An exposed leucine, projecting from a helix with acidic residues nearby, is the most distinctive residue of this site. The target is a carrier domain-containing protein from Acidobacteriota, possibly just one domain of it, and the binder is a 92-residue minibinder.

Target sequence: MSCATRPQKEMPMRTLEQTTDEILNLTATHFKVPRAELAPNDDFFKKLGIDSLQALELLTRLENHFGIELPDYELQGVTDFRTLANRIQSRL

Starting binder: SEEEFREAFRYLGVEGFRRFLELYARLKRRDPRAAAEIKREFFAVVDERAGELSPEEARRFIRRLLEILRELRDSGLPEEAEEFIRELRRRL

Predicted structure:
């Protein structure tokens, strides 16, 4: 009996839209702001008035929630939720 | 100035810390006491943020900062990055 089947890629547990929504919900909870004030294209530094350490604190919680670790090269240039969501999605 | 440090510190990952350390290095040459104060304030914020996290999350947070500073040490700011690396190690 020879196993000639390619491993089937399972459907992602999350779409990019779902990942983005989870990120925005977690962000709103973490910083105690209304979820309705956050949108995918928001620059999270400007929108939330936060610095790099606060952003890394949030990132730590996001990594824990999604069960991933993002290497530094994935973080360079990331300032908005949509871009962050894409980087997280690629590791799910 | 303090304002310059706050504004420089609004990028995720290596870029956020590169600009911060560049300003720190220049300040240290001009006014070492002011630079020492900036470093003390930085680590006070690090400790505050880590204290808001679980022990496991705090370790990941500090480890991420170490990864960032090691990259900066290797890419052009060795003395200043090493100072900050030594302080971060004491928190692990």
């Amino acid at each position: 009996m020879s196993c000639a089947t390619r491993p089937q890629k399972e459907m992602p547990m999350r779409t990019l839209e779902q990942t983005t929504d989870e990120i925005l919900n977690l962000t709103a909870t973490h910083f105690k702001v209304p979820r309705a004030e956050l949108a995918p294209n928001d620059d999270f530094f400007k929108k939330l008035g936060i610095d790099s350490l606060q952003a890394l604190e949030l990132l730590t919680r996001l990594e824990n929630h999604f069960g991933i670790e993002l290497p530094d090269y994935e973080l360079q240039g990331v300032t908005d939720f949509r871009t962050l969501a894409n980087r997280i999605q690629s590791r799910l | 100035s303090e304002e310059e440090f706050r504004e420089a510190f609004r990028y995720l990952g290596v870029e956020g810390f590169r600009r911060f350390l560049e300003l720190y290095a220049r300040l240290k040459r001009r006014d070492p006491r002011a630079a020492a104060e900036i470093k003390r304030e930085f680590f006070a914020v690090v400790d505050e943020r880590a204290g808001e996290l679980s022990p496991e999350e705090a370790r990941r947070f500090i480890r991420r900062l170490l990864e960032i500073l090691r990259e900066l040490r290797d890419s052009g700011l060795p003395e200043e990055a090493e100072e900050f690396i030594r302080e971060l190690r004491r928190r692990l």

All structures here were predicted, and all binding changes were computed from those interfaces rather than measured. Each variant was made from, and compared with, the best design so far, which I call the template. Watch the chain labels, since both partners have a Leu53 and a Glu57.

## Phe9 to Leu

With binder phenylalanine 9 changed to leucine, predicted binding appeared enhanced. In this loop, the ring had rested against target Asp51, Ser52 and Leu53. Leucine touched only Ser52 but kept the backbone hydrogen bonds to it, and binder Arg10 added another. The smaller side chain may have let the loop settle around that serine. This variant became the template.

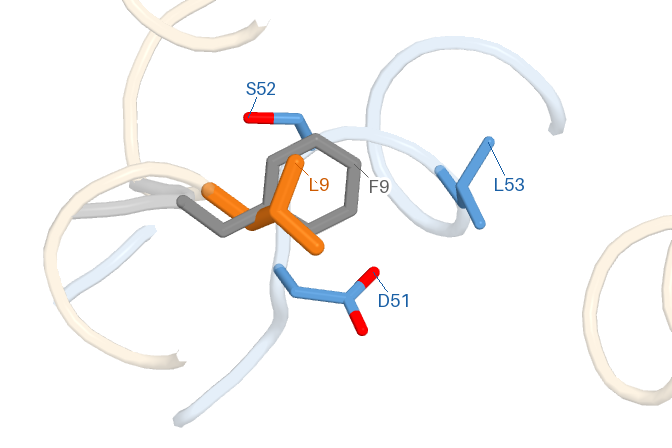
Phenylalanine 9 to leucine, with the old side chain in gray, the new one in orange, and target Asp51, Ser52 and Leu53 in blue. Throughout, dashed lines are the polar contacts of just the one model drawn; the text follows the consensus of the predictions, so the two can differ.

## Leu53 to Asp

Changing binder leucine 53 to aspartate made the modelled grip far looser. This loop leucine had leaned on target Glu57, and the variant could not be placed reliably on the target. Putting a carboxylate beside that glutamate probably traded nonpolar contact for repulsion.

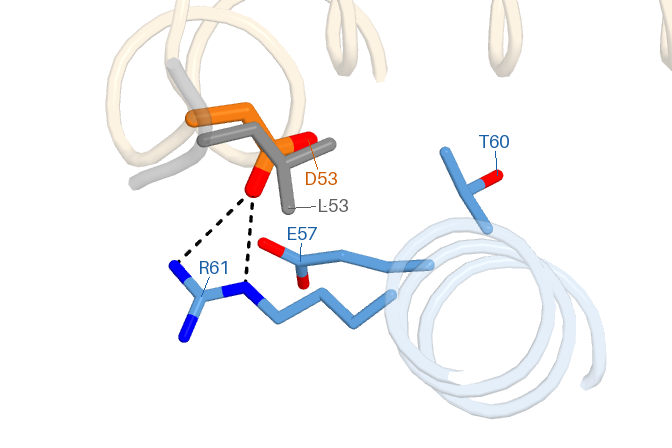
Binder leucine 53 to aspartate, with target Glu57, Thr60 and Arg61.

## Val45 to Gly

Here's what valine 45 to glycine did: it raised predicted affinity greatly. The valine, in binder helix 3, had pressed against target Leu53, which glycine only grazed. The contacts don't explain the gain, and glycine usually destabilizes helices, though extra room for the leucine is one possibility. The substitution was carried forward.

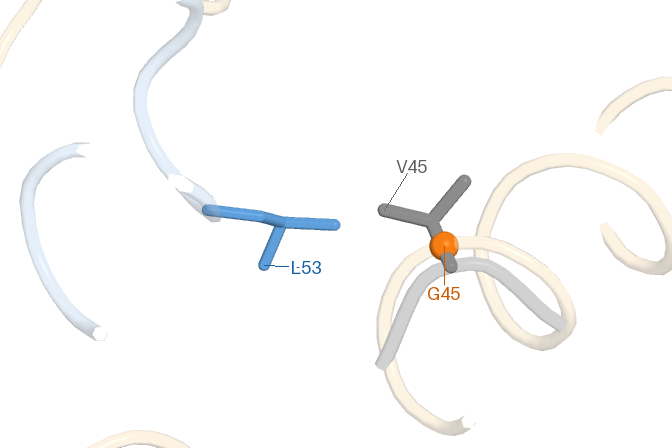
Valine 45 to glycine, with target Leu53.

## Val14 to Pro

Here valine 14 to proline, in binder helix 2, kept computed binding about steady. Valine had touched target Asp72 and made a backbone hydrogen bond to it. Proline, which lacks an amide hydrogen, merely brushed target Asp72 and Gln76. New contacts from binder Phe61 to target Leu53 and binder Arg64 to target Leu75 may have compensated. The template kept valine.

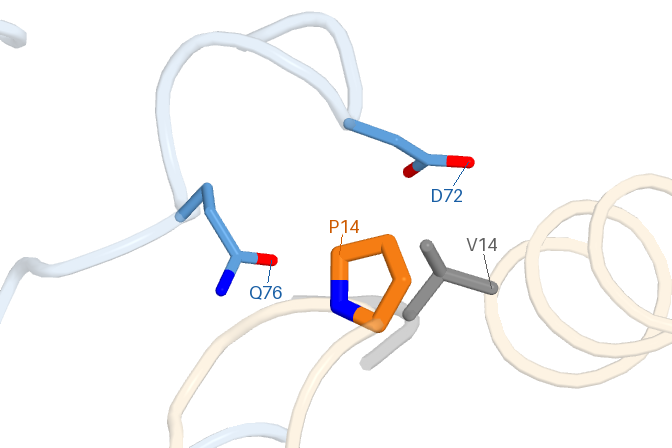
Valine 14 to proline, with target Asp72 and Gln76.

## Arg64 to Phe

With arginine 64 changed to phenylalanine in binder helix 4, predicted binding was sharply diminished. Arginine had formed a salt bridge with target Glu63 and a hydrogen bond to the backbone of target Leu70. A phenyl ring can supply neither, which may be why no convincing complex emerged.

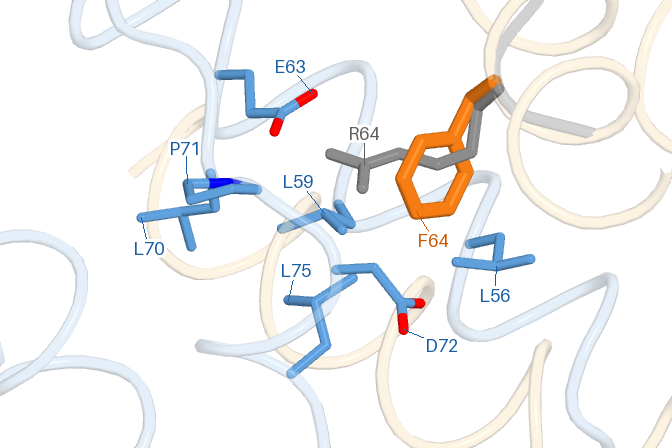
Arginine 64 to phenylalanine, laid onto the template's pose, with target Glu63, Leu70, Asp72 and Leu75.

## Glu52 to Trp

The glutamate 52 to tryptophan variant had a much looser predicted grip. The glutamate, in binder helix 3, had sat near the like charge of target Glu57, but its backbone had hydrogen-bonded to target Arg61. Tryptophan found no lasting partner. Binder Arg10, Glu57 and Arg60 also lost interactions with target Ser52, Arg61 and Thr60, respectively, suggesting that the bulky ring shifted the whole fit.

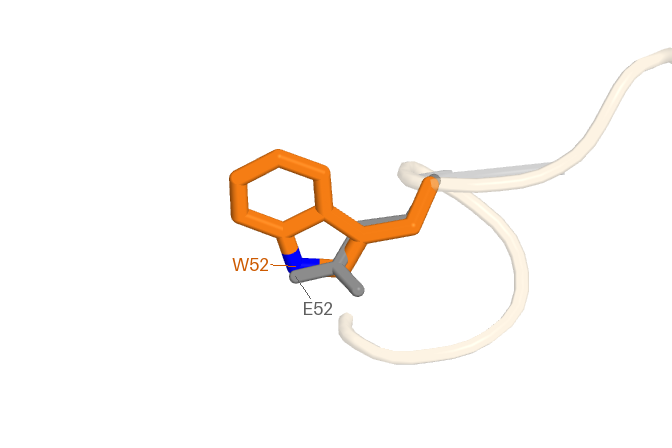
Glutamate 52 to tryptophan, with the old binder laid onto the new pose and no target residue close enough to draw.

## Arg10 to Ala

Changing arginine 10 to alanine lowered expected affinity. This binder loop residue kept its backbone hydrogen bond to target Ser52, so its own contacts don't account for the drop. Elsewhere, binder Leu12 gained contact with target Phe45, while binder Glu57 stopped resting against target Asn64.

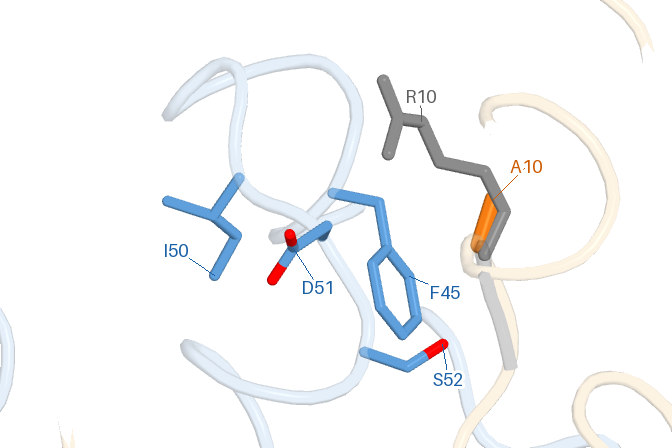
Arginine 10 to alanine, with target Phe45, Ile50, Asp51 and Ser52.

## Glu67 to Arg

Here glutamate 67 to arginine raised predicted binding. The glutamate, in binder helix 4, had made no consistent contact, whereas arginine formed salt bridges with target Glu69 and Asp72. Among other shifts, binder Arg64 reached target Leu75, binder Glu71 no longer sat close to the like charge of target Asp72, and binder Glu57 lost its salt bridge to target Arg61. Matching the acidic patch with a positive charge likely outweighed that loss. Arg67 joined the template.

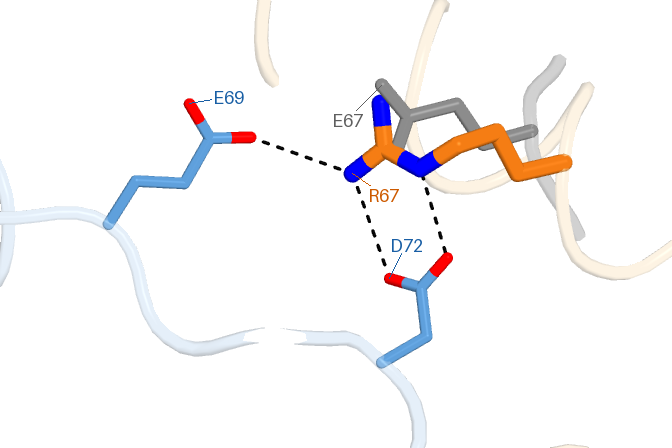
Glutamate 67 to arginine, with target Glu69 and Asp72.

## Arg49 to Tyr

With arginine 49 changed to tyrosine in binder helix 3, modelled binding appeared diminished. Both side chains lay against target Leu53, Gln54 and Glu57, but only arginine formed a salt bridge with that glutamate. The charge therefore seemed to matter, and the return of binder Glu57's bridge to target Arg61 did not make up the difference.

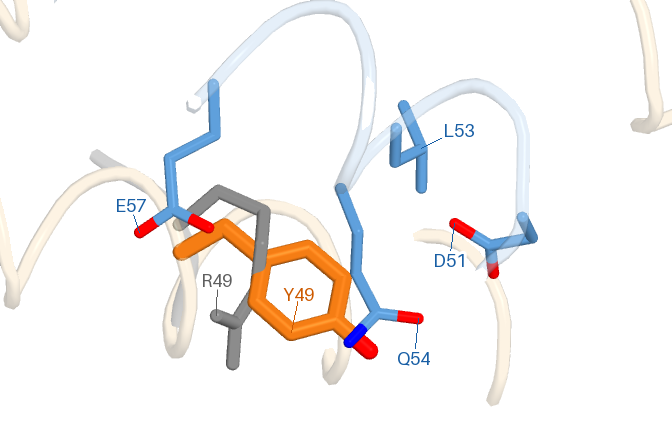
Arginine 49 to tyrosine, with target Asp51, Leu53, Gln54 and Glu57.

## Arg64 to Phe alongside Arg67

On the updated template, arginine 64 to phenylalanine left the predicted grip far looser. By now binder Arg64 bridged both Glu63 and Asp72 of the target, while hydrogen-bonding to its Leu70 backbone and touching its Leu75. The variant again had no dependable placement, so binder Arg67 apparently could not cover for it.

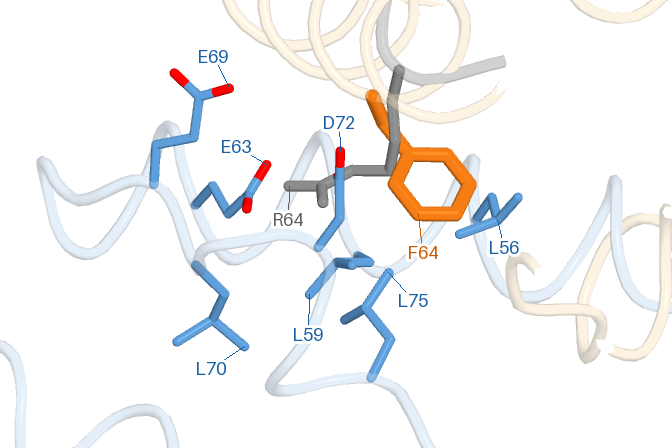
Arginine 64 to phenylalanine, laid onto the template's pose, with target Glu63, Glu69, Leu70 and Asp72.

## Leu53 to Ser

Here's what binder leucine 53 to serine did: it lowered computed affinity. Leucine had nestled against target Glu57, Thr60 and Arg61, while serine only skimmed Glu57 and Arg61. The penalty was milder than aspartate's on the earlier template, consistent with lost packing costing something and a negative charge costing more.

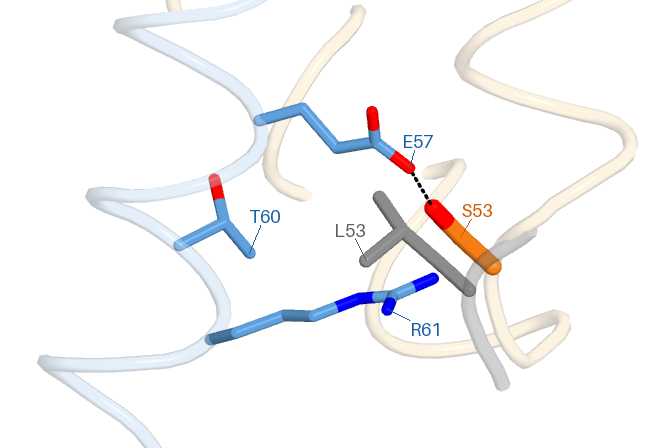
Binder leucine 53 to serine, with target Glu57, Thr60 and Arg61.

## Arg64 to Tyr

Here binder arginine 64 to tyrosine lowered predicted binding severely, and the bound arrangement was uncertain. Tyrosine's hydroxyl can donate a hydrogen bond, but it cannot replace the salt bridges to target Glu63 and Asp72. Together with phenylalanine, this pointed to a need for positive charge, a poor fit for rings, or both.

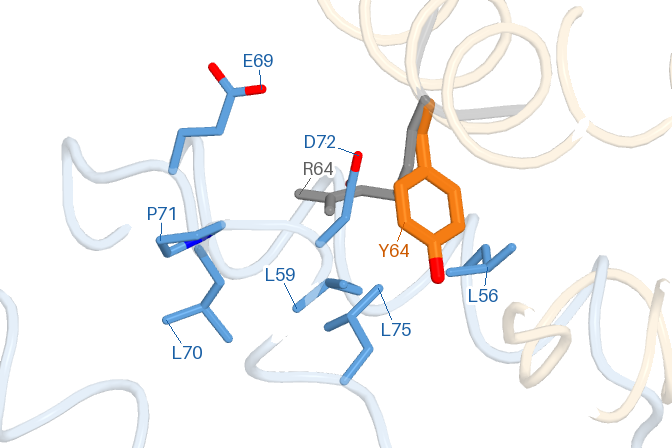
Arginine 64 to tyrosine, laid onto the template's pose, with target Glu69, Leu70, Asp72 and Leu75.

## Tyr11 to Ser

With tyrosine 11 changed to serine, modelled binding appeared essentially unaffected. This binder loop position held target Ser52 through its backbone, as serine still did. Binder Val14 and Glu15 picked up contacts with target Gln76, while binder Phe17 lost one with target Leu53. The template stayed as it was.

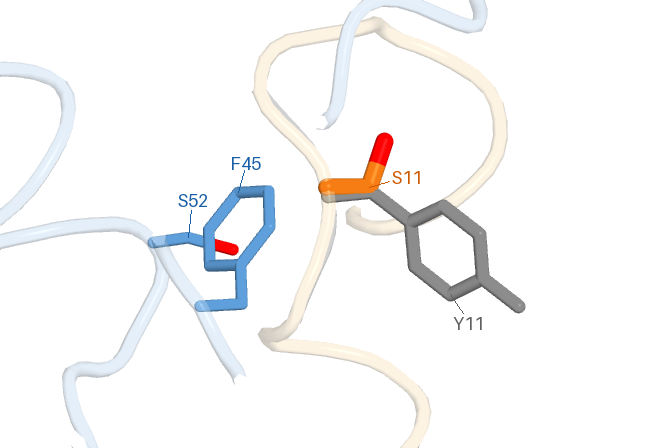
Tyrosine 11 to serine, with target Phe45 and Ser52.

## Phe42 to Asp

The phenylalanine 42 to aspartate variant's computed grip was far looser than before. The ring, in binder helix 3, had helped cover target Leu53, and the variant gave no trustworthy complex. A charged group is a poor neighbour for leucine, and it may also have disturbed the binder's own core.

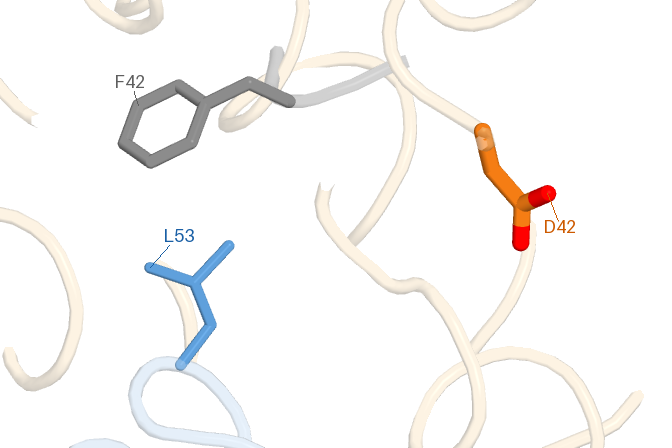
Phenylalanine 42 to aspartate, laid onto the template's pose, with target Leu53.

## Phe61 to Arg

Changing phenylalanine 61 to arginine in binder helix 4 lowered predicted affinity. Arginine kept the contacts with target Leu56 and Glu57 and even added a hydrogen bond to the backbone of target Leu53, although binder Arg49 lost touch with that leucine. Partly burying a charge beside nonpolar side chains probably cost more than the new bond returned.

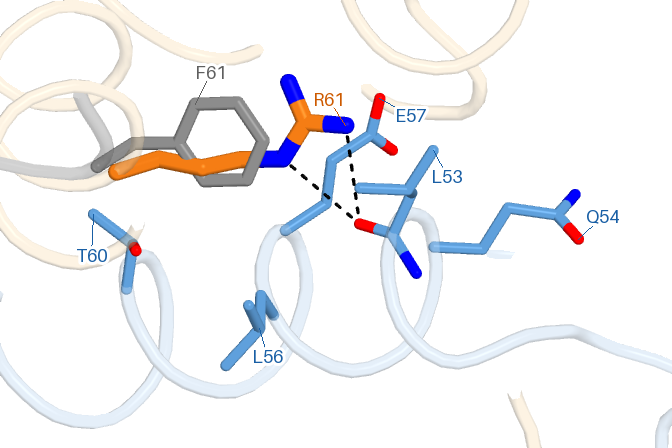
Phenylalanine 61 to arginine, with target Leu53, Leu56 and Glu57.

## Gly13 to Tyr

Here glycine 13 to tyrosine kept expected binding roughly steady. This binder loop glycine had scarcely reached target Leu75 and Gln76, whereas tyrosine lay against both and against Asp72. The added surface brought no clear benefit, perhaps because glycine's backbone freedom was worth as much. The template kept glycine.

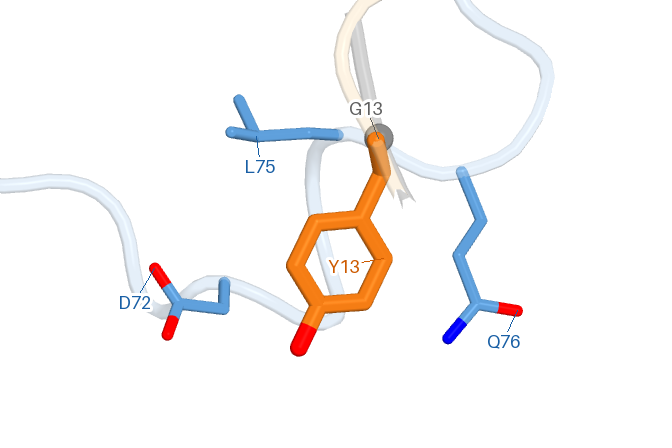
Glycine 13 to tyrosine, with target Asp72, Leu75 and Gln76.

## Val46 to Phe

With valine 46 changed to phenylalanine in binder helix 3, predicted binding appeared diminished. Either residue contacted target Leu53, but with the ring present, binder Leu65 no longer did. The extra bulk likely crowded the pocket around that leucine.

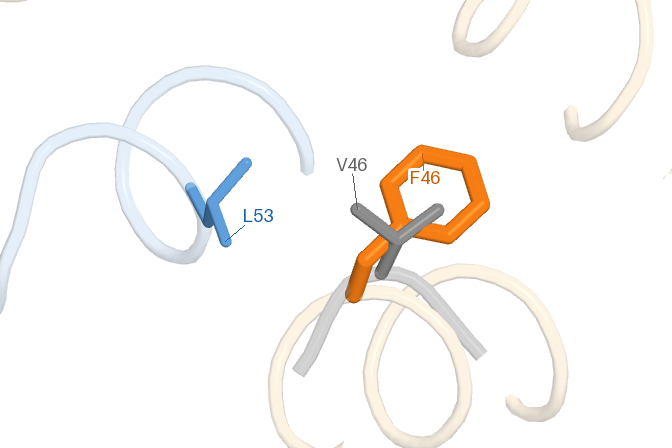
Valine 46 to phenylalanine, with target Leu53.

## Tyr11 to Ala

The tyrosine 11 to alanine variant's modelled grip was about as tight as before. The binder's backbone hydrogen bond to target Ser52 survived, and binder Val14 gained one to target Gln76. As with serine, the ring seemed dispensable, but the substitution was not carried forward.

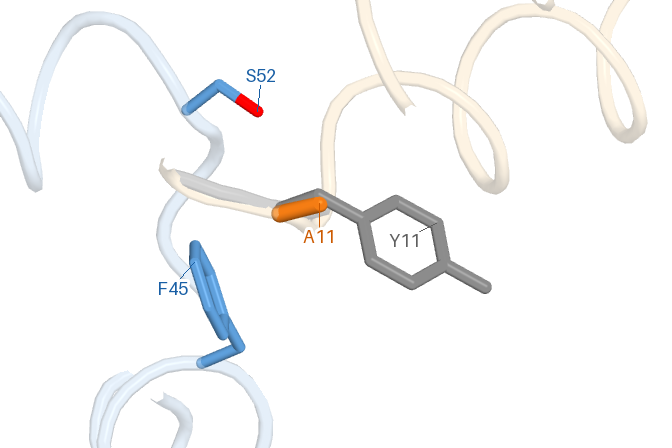
Tyrosine 11 to alanine, with target Phe45 and Ser52.

## Glu57 to Gln

Here's what binder glutamate 57 to glutamine did: it left predicted affinity about unchanged. This helix 4 residue still lay against target Thr60 and Asn64 but lost its hydrogen bond to Asn64, suggesting that neither that bond nor the charge contributed much. The template kept glutamate.

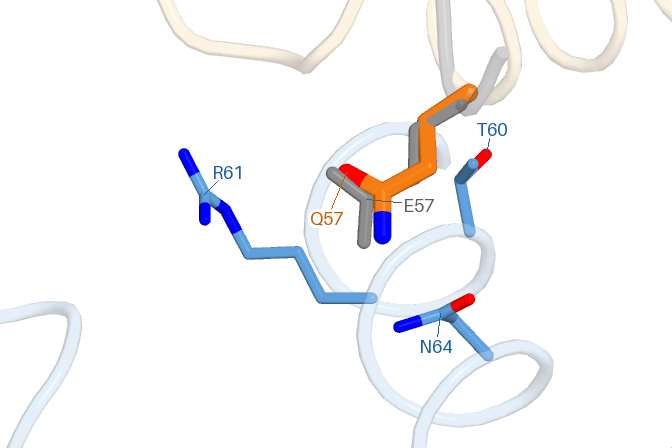
Binder glutamate 57 to glutamine, with target Thr60, Arg61 and Asn64.

## What the predictions favored

The best design combined phenylalanine 9 to leucine, valine 45 to glycine and glutamate 67 to arginine. It had a confidently modelled interface and was predicted to bind far better than the start.

Final binder: SEEEFREALRYLGVEGFRRFLELYARLKRRDPRAAAEIKREFFAGVDERAGELSPEEARRFIRRLLRILRELRDSGLPEEAEEFIRELRRRL

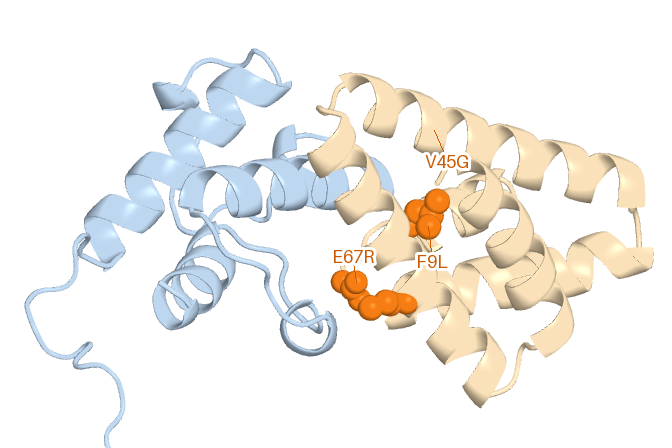
The whole final complex, with the target in pale blue, the binder in pale orange, and side chains that differ from the start as orange spheres.

Around target Leu53 and Leu56, the predictions favored a nonpolar pocket with room to spare, lined by binder Phe17, Phe42, Val46, Phe61 and Leu65, with glycine at 45. Outside that pocket, they favored arginines facing the target's acids: binder Arg49 at Glu57, Arg64 at Glu63 and Asp72, and Arg67 at Glu69 and Asp72.

Binder residues 9 to 11 held target Ser52 through backbone hydrogen bonds. Leucine was preferred to phenylalanine at 9 and arginine to alanine at 10, while 11 tolerated small residues. Binder Leu12 sat in a hydrophobic patch that included target Phe44, Leu75 and Val78, though it was never varied. The substitutions tried at binder positions 13, 14 and 57 made little difference.

By these predictions, the things to avoid in the binder were charge in the pocket (aspartate at 42, arginine at 61), large rings at 46 or 52, short polar residues in place of Leu53, and aromatics in place of Arg49 or, especially, Arg64.